The target is an ATP-binding protein from Prevotellaceae.

Target sequence: MNTEQQKIEYKSLQKIRTGEKGFKELSTTCVALANAQGGQIMIGVEDKTKKPAPNQVISQEEANCAVTRLRGLCFNVGLAVGDVCADETGSQYFAITVFPSLHSYATTSDGKMYIRVADK

Starting binder: ETYLVIDLDAILRIPPGSTVREEAEYVDANGELRTADVEIRNRGRRIIIVIELEDGSRLTFRFRRQ

A model of the two together, with the target as the first chain:
């Protein structure tokens, strides 16, 4: 049995605050993770620093609503919203857990299947 | 992140027992546009997708048709 590393994706908080465009990008990420081995999407964490933006505030209601919206944009994708966390400076972020798809492939709600192909 | 996109409608139109070969575009880790060879094998209740990247590496996905 191979050791499986869960993929962690980092997305700025703006992805859930810019409407349809941001959620479309998130949905393609969710589908691609589900078609692979699942993973997490860290919302509000900068990829290059691995830290939240300064003075970032997120309510749990906003996090819950974002995941509810994502569930409507994905087919055959299991999603769980994490609790909003704060780093040592009080800047907030949260994780979305993407479960791997069982039995069938995942798609966005428009029927497109996304597969990650950038392997190292 | 680099993603390959497959139109599910095209997959659902292939007859059971058939194999369809397509090209799909993706952007590699360096930001360069590349082409992958995609082979879709329809086994009725199962769909097998084989993707061959430009460097010769292969990814194989096995799914149940819904």
């Amino acid at each position: 049995m191979n050791t499986e590393q869960q993929k962690i994706e980092y997305k700025s908080l703006q992805k859930i605050r810019t409407g349809e465009k941001g959620f479309k990008e998130l949905s393609t990420t969710c589908v691609a993770l589900a078609n692979a081995q699942g993973g997490q999407i860290m919302i509000g964490v900068e990829d290059k620093t691995k830290k939240p933006a300064p003075n970032q505030v997120i309510s749990q209601e906003e996090a819950n609503c974002a995941v509810t919206r994502l569930r409507g944009l994905c087919f055959n994708v299991g999603l769980a919203v994490g609790d909003v966390c704060a780093d040592e400076t009080g800047s907030q972020y949260f994780a979305i857990t993407v479960f791997p798809s069982l039995h069938s492939y995942a798609t966005t709600s428009d029927g497109k299947m996304y597969i990650r192909v950038a392997d190292k | 992140e680099t993603y390959l996109v497959i139109d599910l409608d095209a997959i659902l139109r292939i007859p059971p027992g058939s194999t369809v070969r397509e090209e799909a575009e993706y952007v590699d880790a360096n930001g360069e546009l590349r082409t992958a060879d995609v082979e879709i094998r329809n086994r009725g209740r199962r769909i097998i997708i084989v993707i061959e990247l430009e460097d010769g590496s292969r990814l194989t996905f096995r799914f149940r048709r819904q």

Every structure and binding outcome here is computed; none has been measured.

Problem: The binder's I47 grazes target Y105, and its Q66 hydrogen-bonds to target S104. Is predicted binding better after I47->A and Q66->R, or not?

Solution: Not. It's predicted to be worse, so the starting binder is kept. The variant cannot be placed reliably on the target, leaving no contacts to show which mutation is responsible.

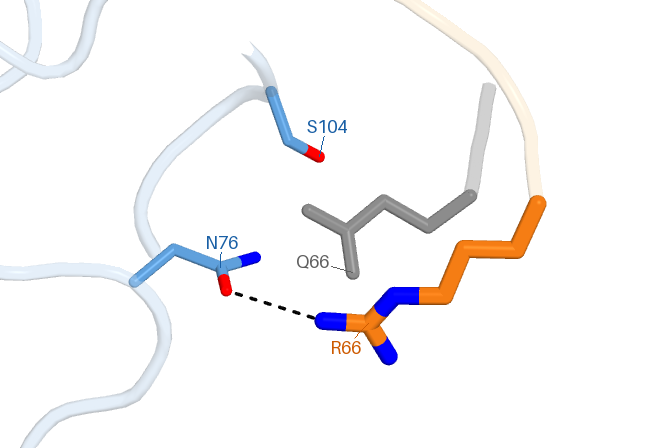
Binder Q66->R is shown with target N76 and S104, the old side chain in gray, the new one in orange and target residues in blue. These views use one predicted model apiece and draw its polar contacts as dashes; some don't hold up in repeat predictions, and the text doesn't count them.

Problem: Binder E1 forms a salt bridge with target R116 but lies near the target's like-charged E9. Binder L4 shares a backbone hydrogen bond with target I115. If we introduce E1->W and L4->F, should we expect improvement?

Solution: No, expect a large decline, and neither is kept. No dependable complex emerges. The aromatic rings may crowd the start of the binder's first strand, though their effects cannot be separated.

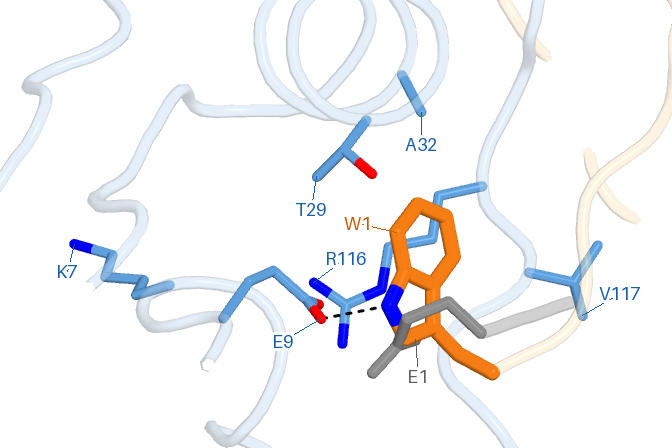
Binder E1->W with target K7, E9 and R116.

Problem: Binder E1 sits by target E9 and R116, while binder L8 rests on target Y105 and bonds to the backbone of G111. What is the expected affinity change for E1->H with L8->A?

Solution: An increase, making this the best design so far. H1 hydrogen-bonds to target E9, and A8 keeps the backbone bond. Binder I11 now meets target Y105, while binder Q66 leaves target S104. Relief of charge repulsion plausibly helps, as may the smaller residue at 8.

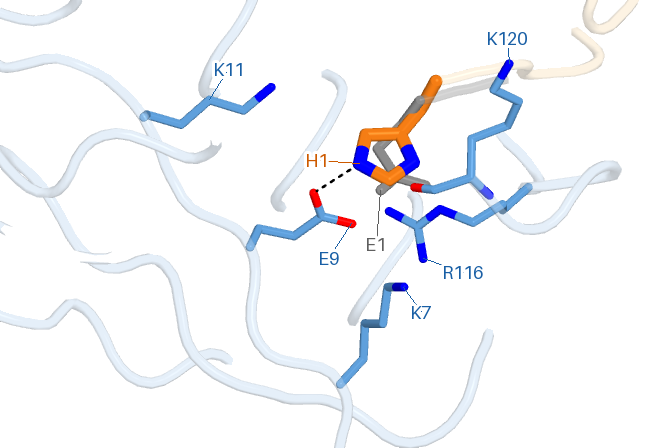
Binder E1->H with target E9 and R116.

Problem: Binder L53 and F61 lie against target V117 and I115, respectively. Identify the impact of L53->F and F61->V on predicted binding strength.

Solution: Predicted strength is essentially unaffected, and neither is kept. F53 reaches target K120, as do binder Y26, D55 and S57, but V61 only skims target N35 and I115. The new contacts may offset the thinner hydrophobic cover.

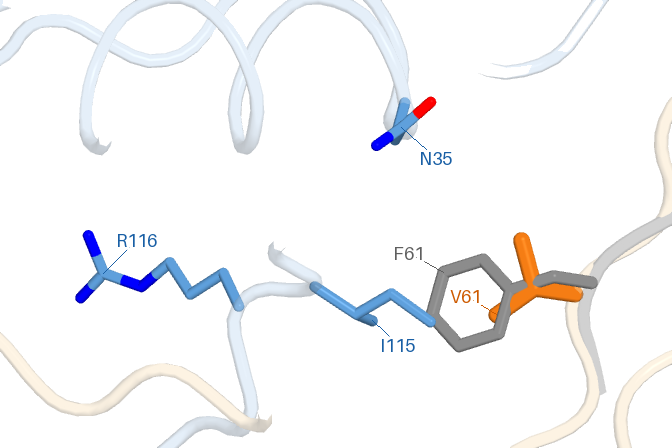
Binder F61->V with target N35, I115 and R116.

Problem: Binder A29 contacts target K120, binder I51 presses on target I115, and binder Q66 brushes target H103. What are A29->E, I51->F and Q66->E likely to do to binding?

Solution: They are predicted to diminish it and are dropped. The binder's placement becomes uncertain. Phenylalanine may be too large beside target I115, but either new negative charge could also matter.

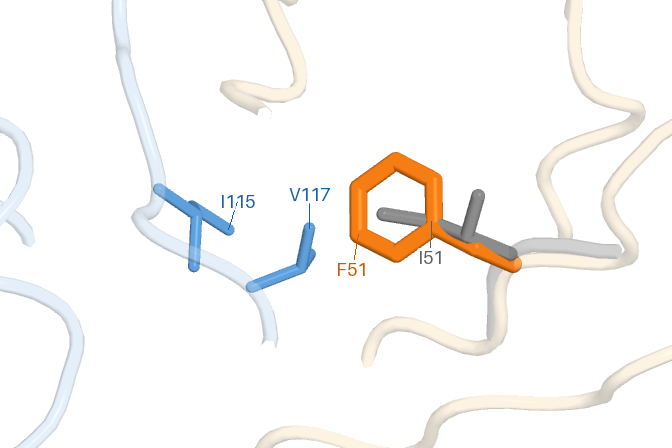
Binder I51->F with target I115 and V117.

Problem: Binder L4 pairs with the backbone of target I115, which binder F61 also contacts. If I introduce L4->R and F61->M, does predicted binding go down?

Solution: Yes, it drops sharply, and both are discarded. No trustworthy bound arrangement remains. A charged arginine probably suits the hydrophobic surface around target I115 and V117 poorly, and losing the ring at 61 may add to the cost.

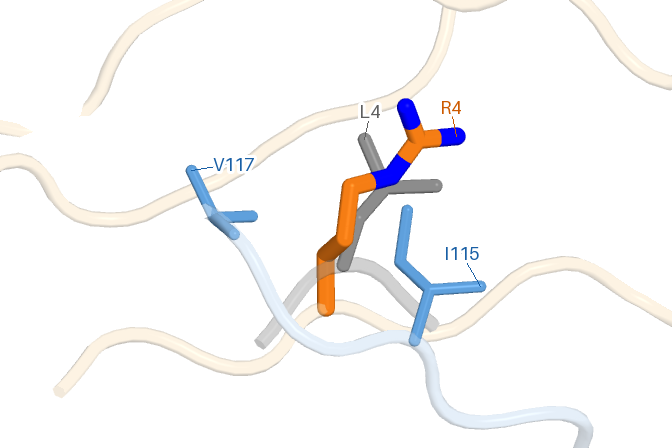
Binder L4->R with target I115 and V117.

Problem: Binder L59 leans on target V117. Is predicted binding better after L59->Q, or not?

Solution: Not better; it's about unchanged, so leucine stays. Q59 still touches target V117 and hydrogen-bonds to the backbone of A118. Binder T2 trades contact with target A118 for a bond to D119, and binder Y26 leaves target V117. Polar gains seem to balance packing losses.

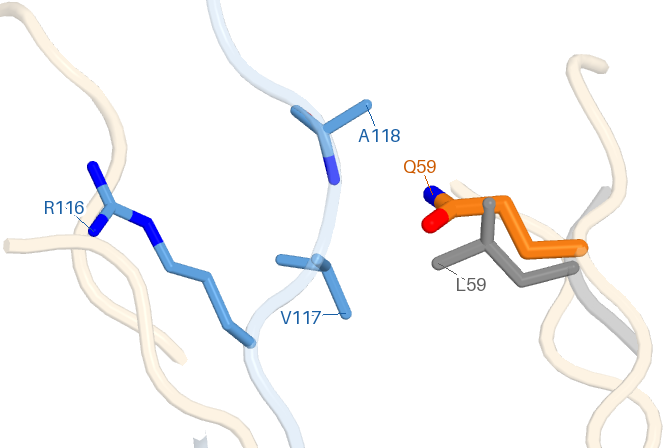
Binder L59->Q with target V117 and A118.

Problem: Binder Y3 lies against target A32 and R116, and binder R65 just reaches target H103. If we introduce Y3->D and R65->L, should we expect improvement?

Solution: Yes, improvement is expected, and both are carried forward. D3 forms a salt bridge with target R116, L65 lightly touches target H103 and Y105, and binder T2 gains a backbone bond to target A118. Charge pairing is a likely contributor, outweighing the contacts that binder L4 and Y26 lose with target V117, though neither mutation is tested alone.

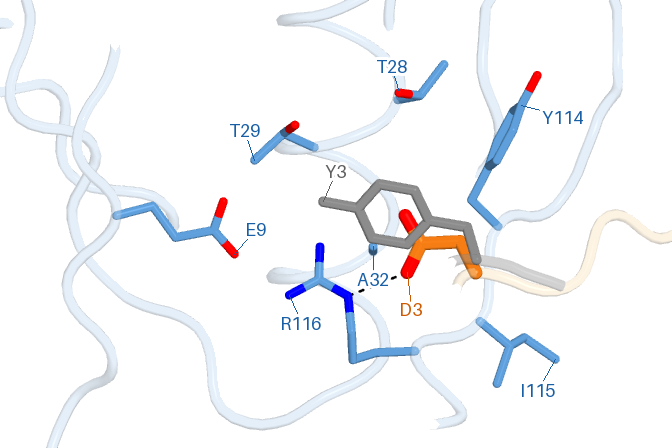
Binder Y3->D with target A32 and R116.

Problem: Binder H1 now hydrogen-bonds to target E9 and R116, and binder A8 to the backbone of target G111. What is the expected affinity change for H1->E with A8->P?

Solution: A decrease, so H1 and A8 stay. E1 regains its salt bridge with target R116 but lies near the target's acidic E9 and D119. P8 touches target Y105 and G111, yet proline has no amide hydrogen to donate and the backbone bond disappears. Either effect could explain the decline.

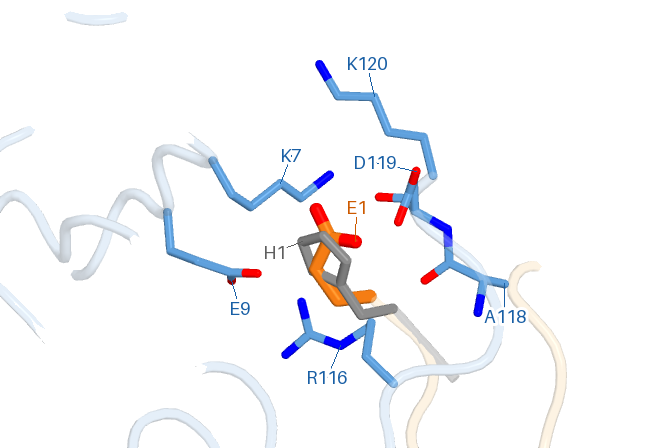
Binder H1->E with target E9, R116 and D119.

Problem: Binder I49, in the fourth strand, sits against target M113. Identify the impact of I49->D on predicted binding strength.

Solution: Predicted strength decreases greatly, and isoleucine stays. D49 hardly reaches target M113 and I115. This lone mutation probably costs so much because it removes hydrophobic packing and puts a charge in nonpolar surroundings.

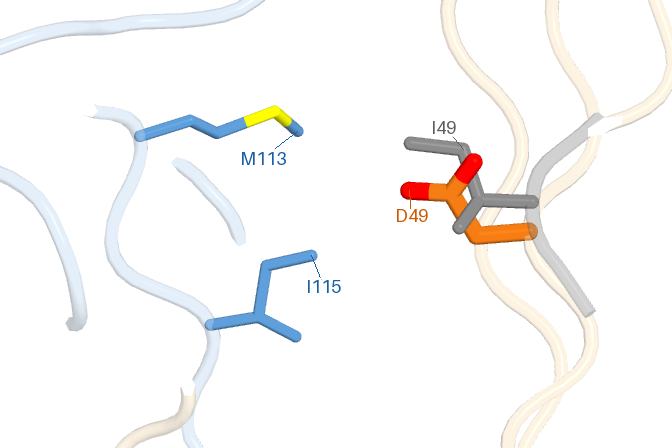
Binder I49->D with target M113 and I115.

Problem: Binder V5 contacts target K112 and Y114, binder A8 bonds to target G111, and binder I49 meets target M113. What are V5->L, A8->F and I49->V likely to do to binding?

Solution: They are predicted to diminish it severely, and none is kept. L5 retains only target Y114, F8 loses the backbone bond, and V49 shifts to target I115. Binder T2 also leaves target A118. Added bulk at 5 and 8 may disturb the strand pairing, although the shorter residue at 49 could contribute.

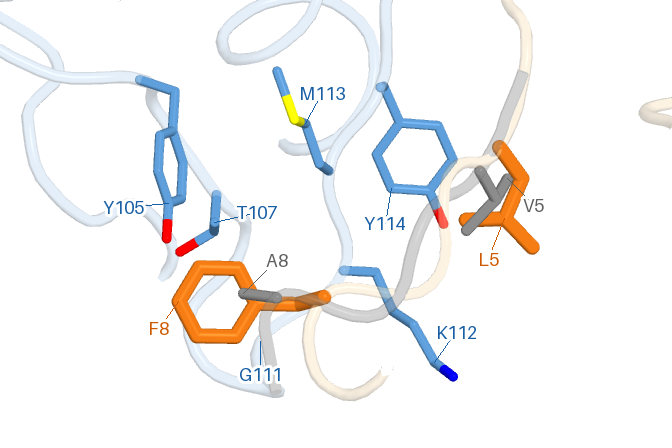
Binder A8->F and V5->L with target Y105, G111, K112, M113 and Y114.

Problem: Binder D3 pairs its charge with target R116, and binder L65 grazes target H103 and Y105. If I introduce D3->W and L65->M, does predicted binding go down?

Solution: Yes, it drops, and the best design so far stands. W3 lies on target A32 and R116 much as tyrosine does, M65 only brushes target H103, and binder T2 loses its backbone bond to target A118. Aromatic packing appears to be a poor substitute for the salt bridge, though M65 may share the blame.

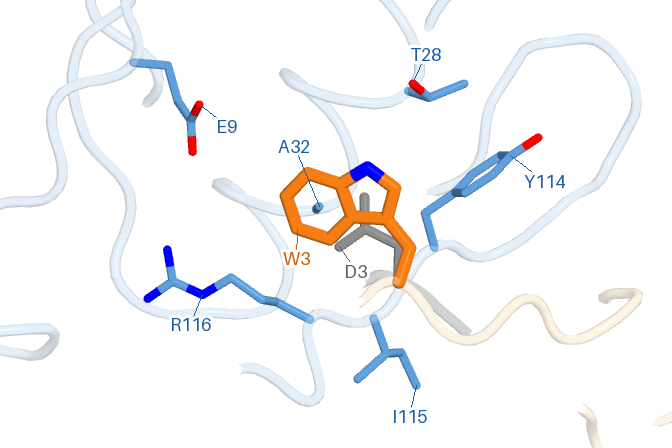
Binder D3->W with target A32 and R116.

Problem: Binder D3 makes the salt bridge to target R116, and binder I6 pairs with the backbone of target M113. Is predicted binding better after D3->S and I6->A, or not?

Solution: Not. It's predicted to be far worse, and both are dropped. The complex is too uncertain to read contacts from. Serine cannot form a salt bridge, and alanine may leave the first strand with too little hydrophobic support.

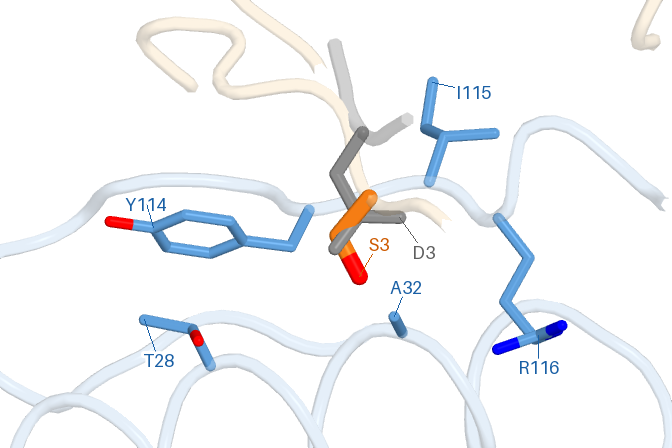
Binder D3->S with target Y114 and R116.

Problem: Binder T2 touches target V117 and A118 and bonds to both backbones, while binder V5 contacts target K112 and Y114. If we introduce T2->V and V5->A, should we expect improvement?

Solution: Yes, improvement is expected, and this becomes the best design so far. V2 keeps the same partners, and A5 touches only target Y114. The contacts do not explain the gain, though valine may suit its nonpolar neighbors better than threonine.

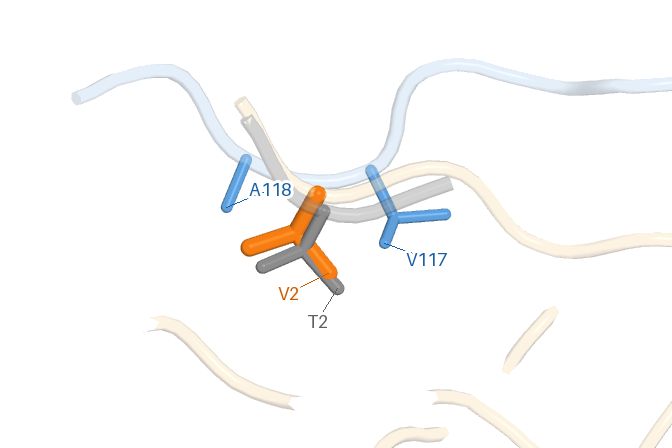
Binder T2->V with target V117 and A118.

Problem: Binder L4 holds its backbone bond to target I115 but no longer rests on V117. What is the expected affinity change for the L4->V variant?

Solution: An increase, and the mutation is kept. V4 preserves the bond, and both it and binder F61 gain contact with target V117. Compact, beta-branched valine favors strand geometry and may let the two surfaces settle closer.

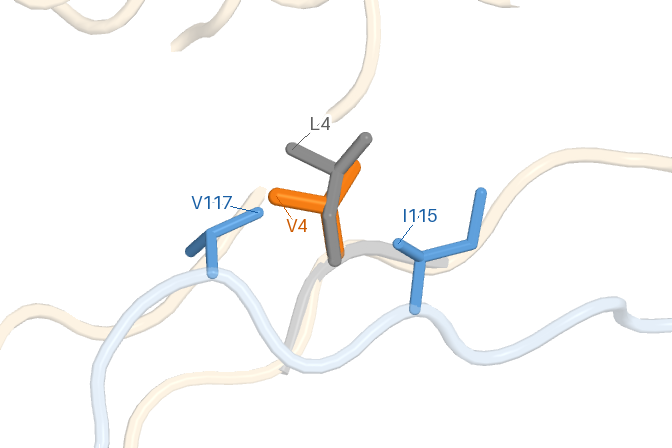
Binder L4->V with target I115 and V117.

Problem: Binder D55 and S57 make no consistent contact with the target. Identify the impact of D55->N and S57->I on predicted binding strength.

Solution: Predicted strength is about the same, so neither is kept. N55 hydrogen-bonds to the backbone of target D119, and I57 lies against target D119 and K120. Losses elsewhere, including binder V2's backbone bond to target A118, may cancel these gains.

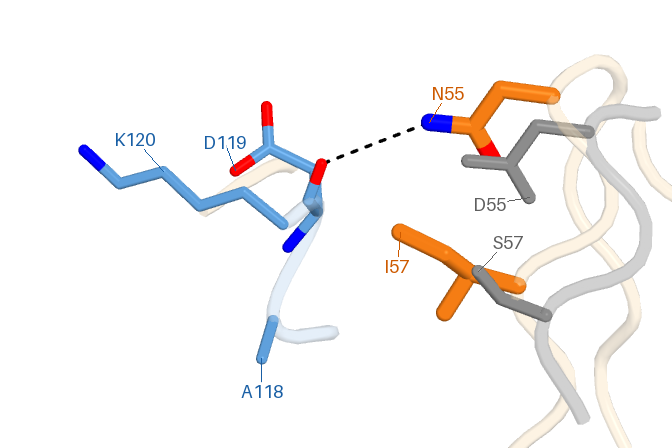
Binder S57->I and D55->N with target A118, D119 and K120.

Problem: Binder I11 rests on target Y105, and binder L59 on target V117. What are I11->V and L59->Q likely to do to binding?

Solution: Likely nothing, by this prediction, and the best design so far stands. V11 still reaches target Y105. Q59 swaps its packing for a hydrogen bond to the backbone of target A118, while binder V2 loses its own bond there, apparently an even exchange.

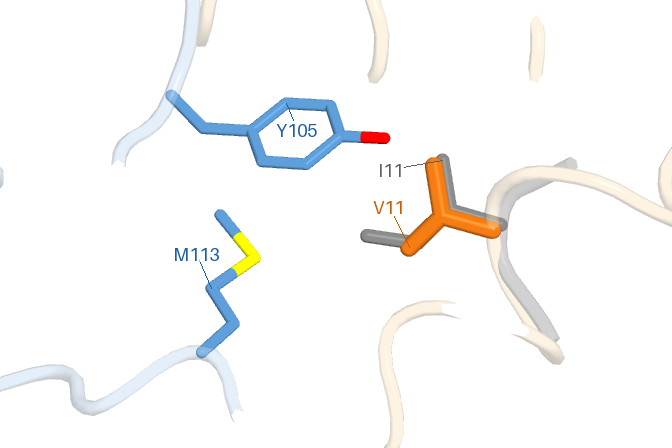
Binder I11->V with target Y105 and M113.

Problem: Binder A29 now has no regular target partner, binder I47 contacts target Y105, and binder L59 contacts target V117. If I introduce A29->H, I47->L and L59->Q, does predicted binding go down?

Solution: No, it goes up, and all three are kept. H29 hydrogen-bonds to target D119, L47 stays on target Y105, and Q59 bonds to the backbone of target A118. Binder H1 and L53 also gain contact with target D119. Since L59->Q is neutral in earlier designs, the gain more likely involves H29, L47 or the combination.

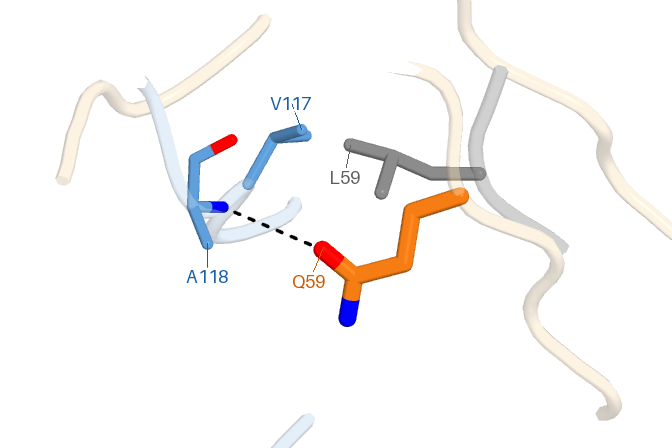
Binder L59->Q with target V117 and A118.

This last design is the best overall, with a confidently modelled interface and far better predicted binding than the starting binder.

Final sequence: HVDVAIDADAILRIPPGSTVREEAEYVDHNGELRTADVEIRNRGRRLIIVIELEDGSRQTFRFRLQ

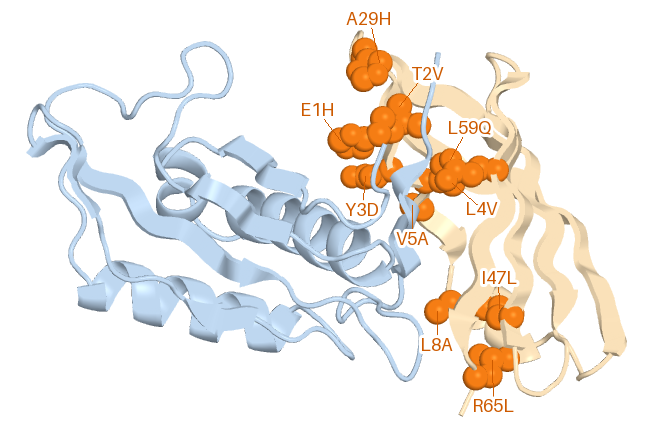
The whole final complex, with the target in pale blue, the binder in pale orange and side chains that differ from the start as orange spheres.

The predictions favor a binder that pairs a strand with the target's own. Backbone hydrogen bonds join binder positions 2, 4, 6 and 8 to target V117, I115, M113 and G111, respectively. The preferred side chains here are nonpolar and mostly compact: valine at 2 and 4, alanine at 5 and 8, and isoleucine at 6. Of these, only valine at 4 is tested by itself.

Beside the strand, the predictions favor hydrophobic cover. Binder I49, I51, L53, F61 and F63 span target M113, I115 and V117, while binder I11, L47, F63 and L65 gather at target Y105. The target's charged residues are best met with polar partners: aspartate at binder position 3 and histidine at 1 for target R116, and possibly histidine at 29 for target D119. The substitutions at binder positions 55, 57 and 59 add contacts with no clear predicted benefit of their own.

The clearest thing to avoid is a charge in the hydrophobic patch, as with aspartate at binder position 49. On the weaker evidence of combined mutations, the predictions also disfavor glutamate at 1, loss of the acid at 3, arginine or phenylalanine at 4, and proline or phenylalanine at 8.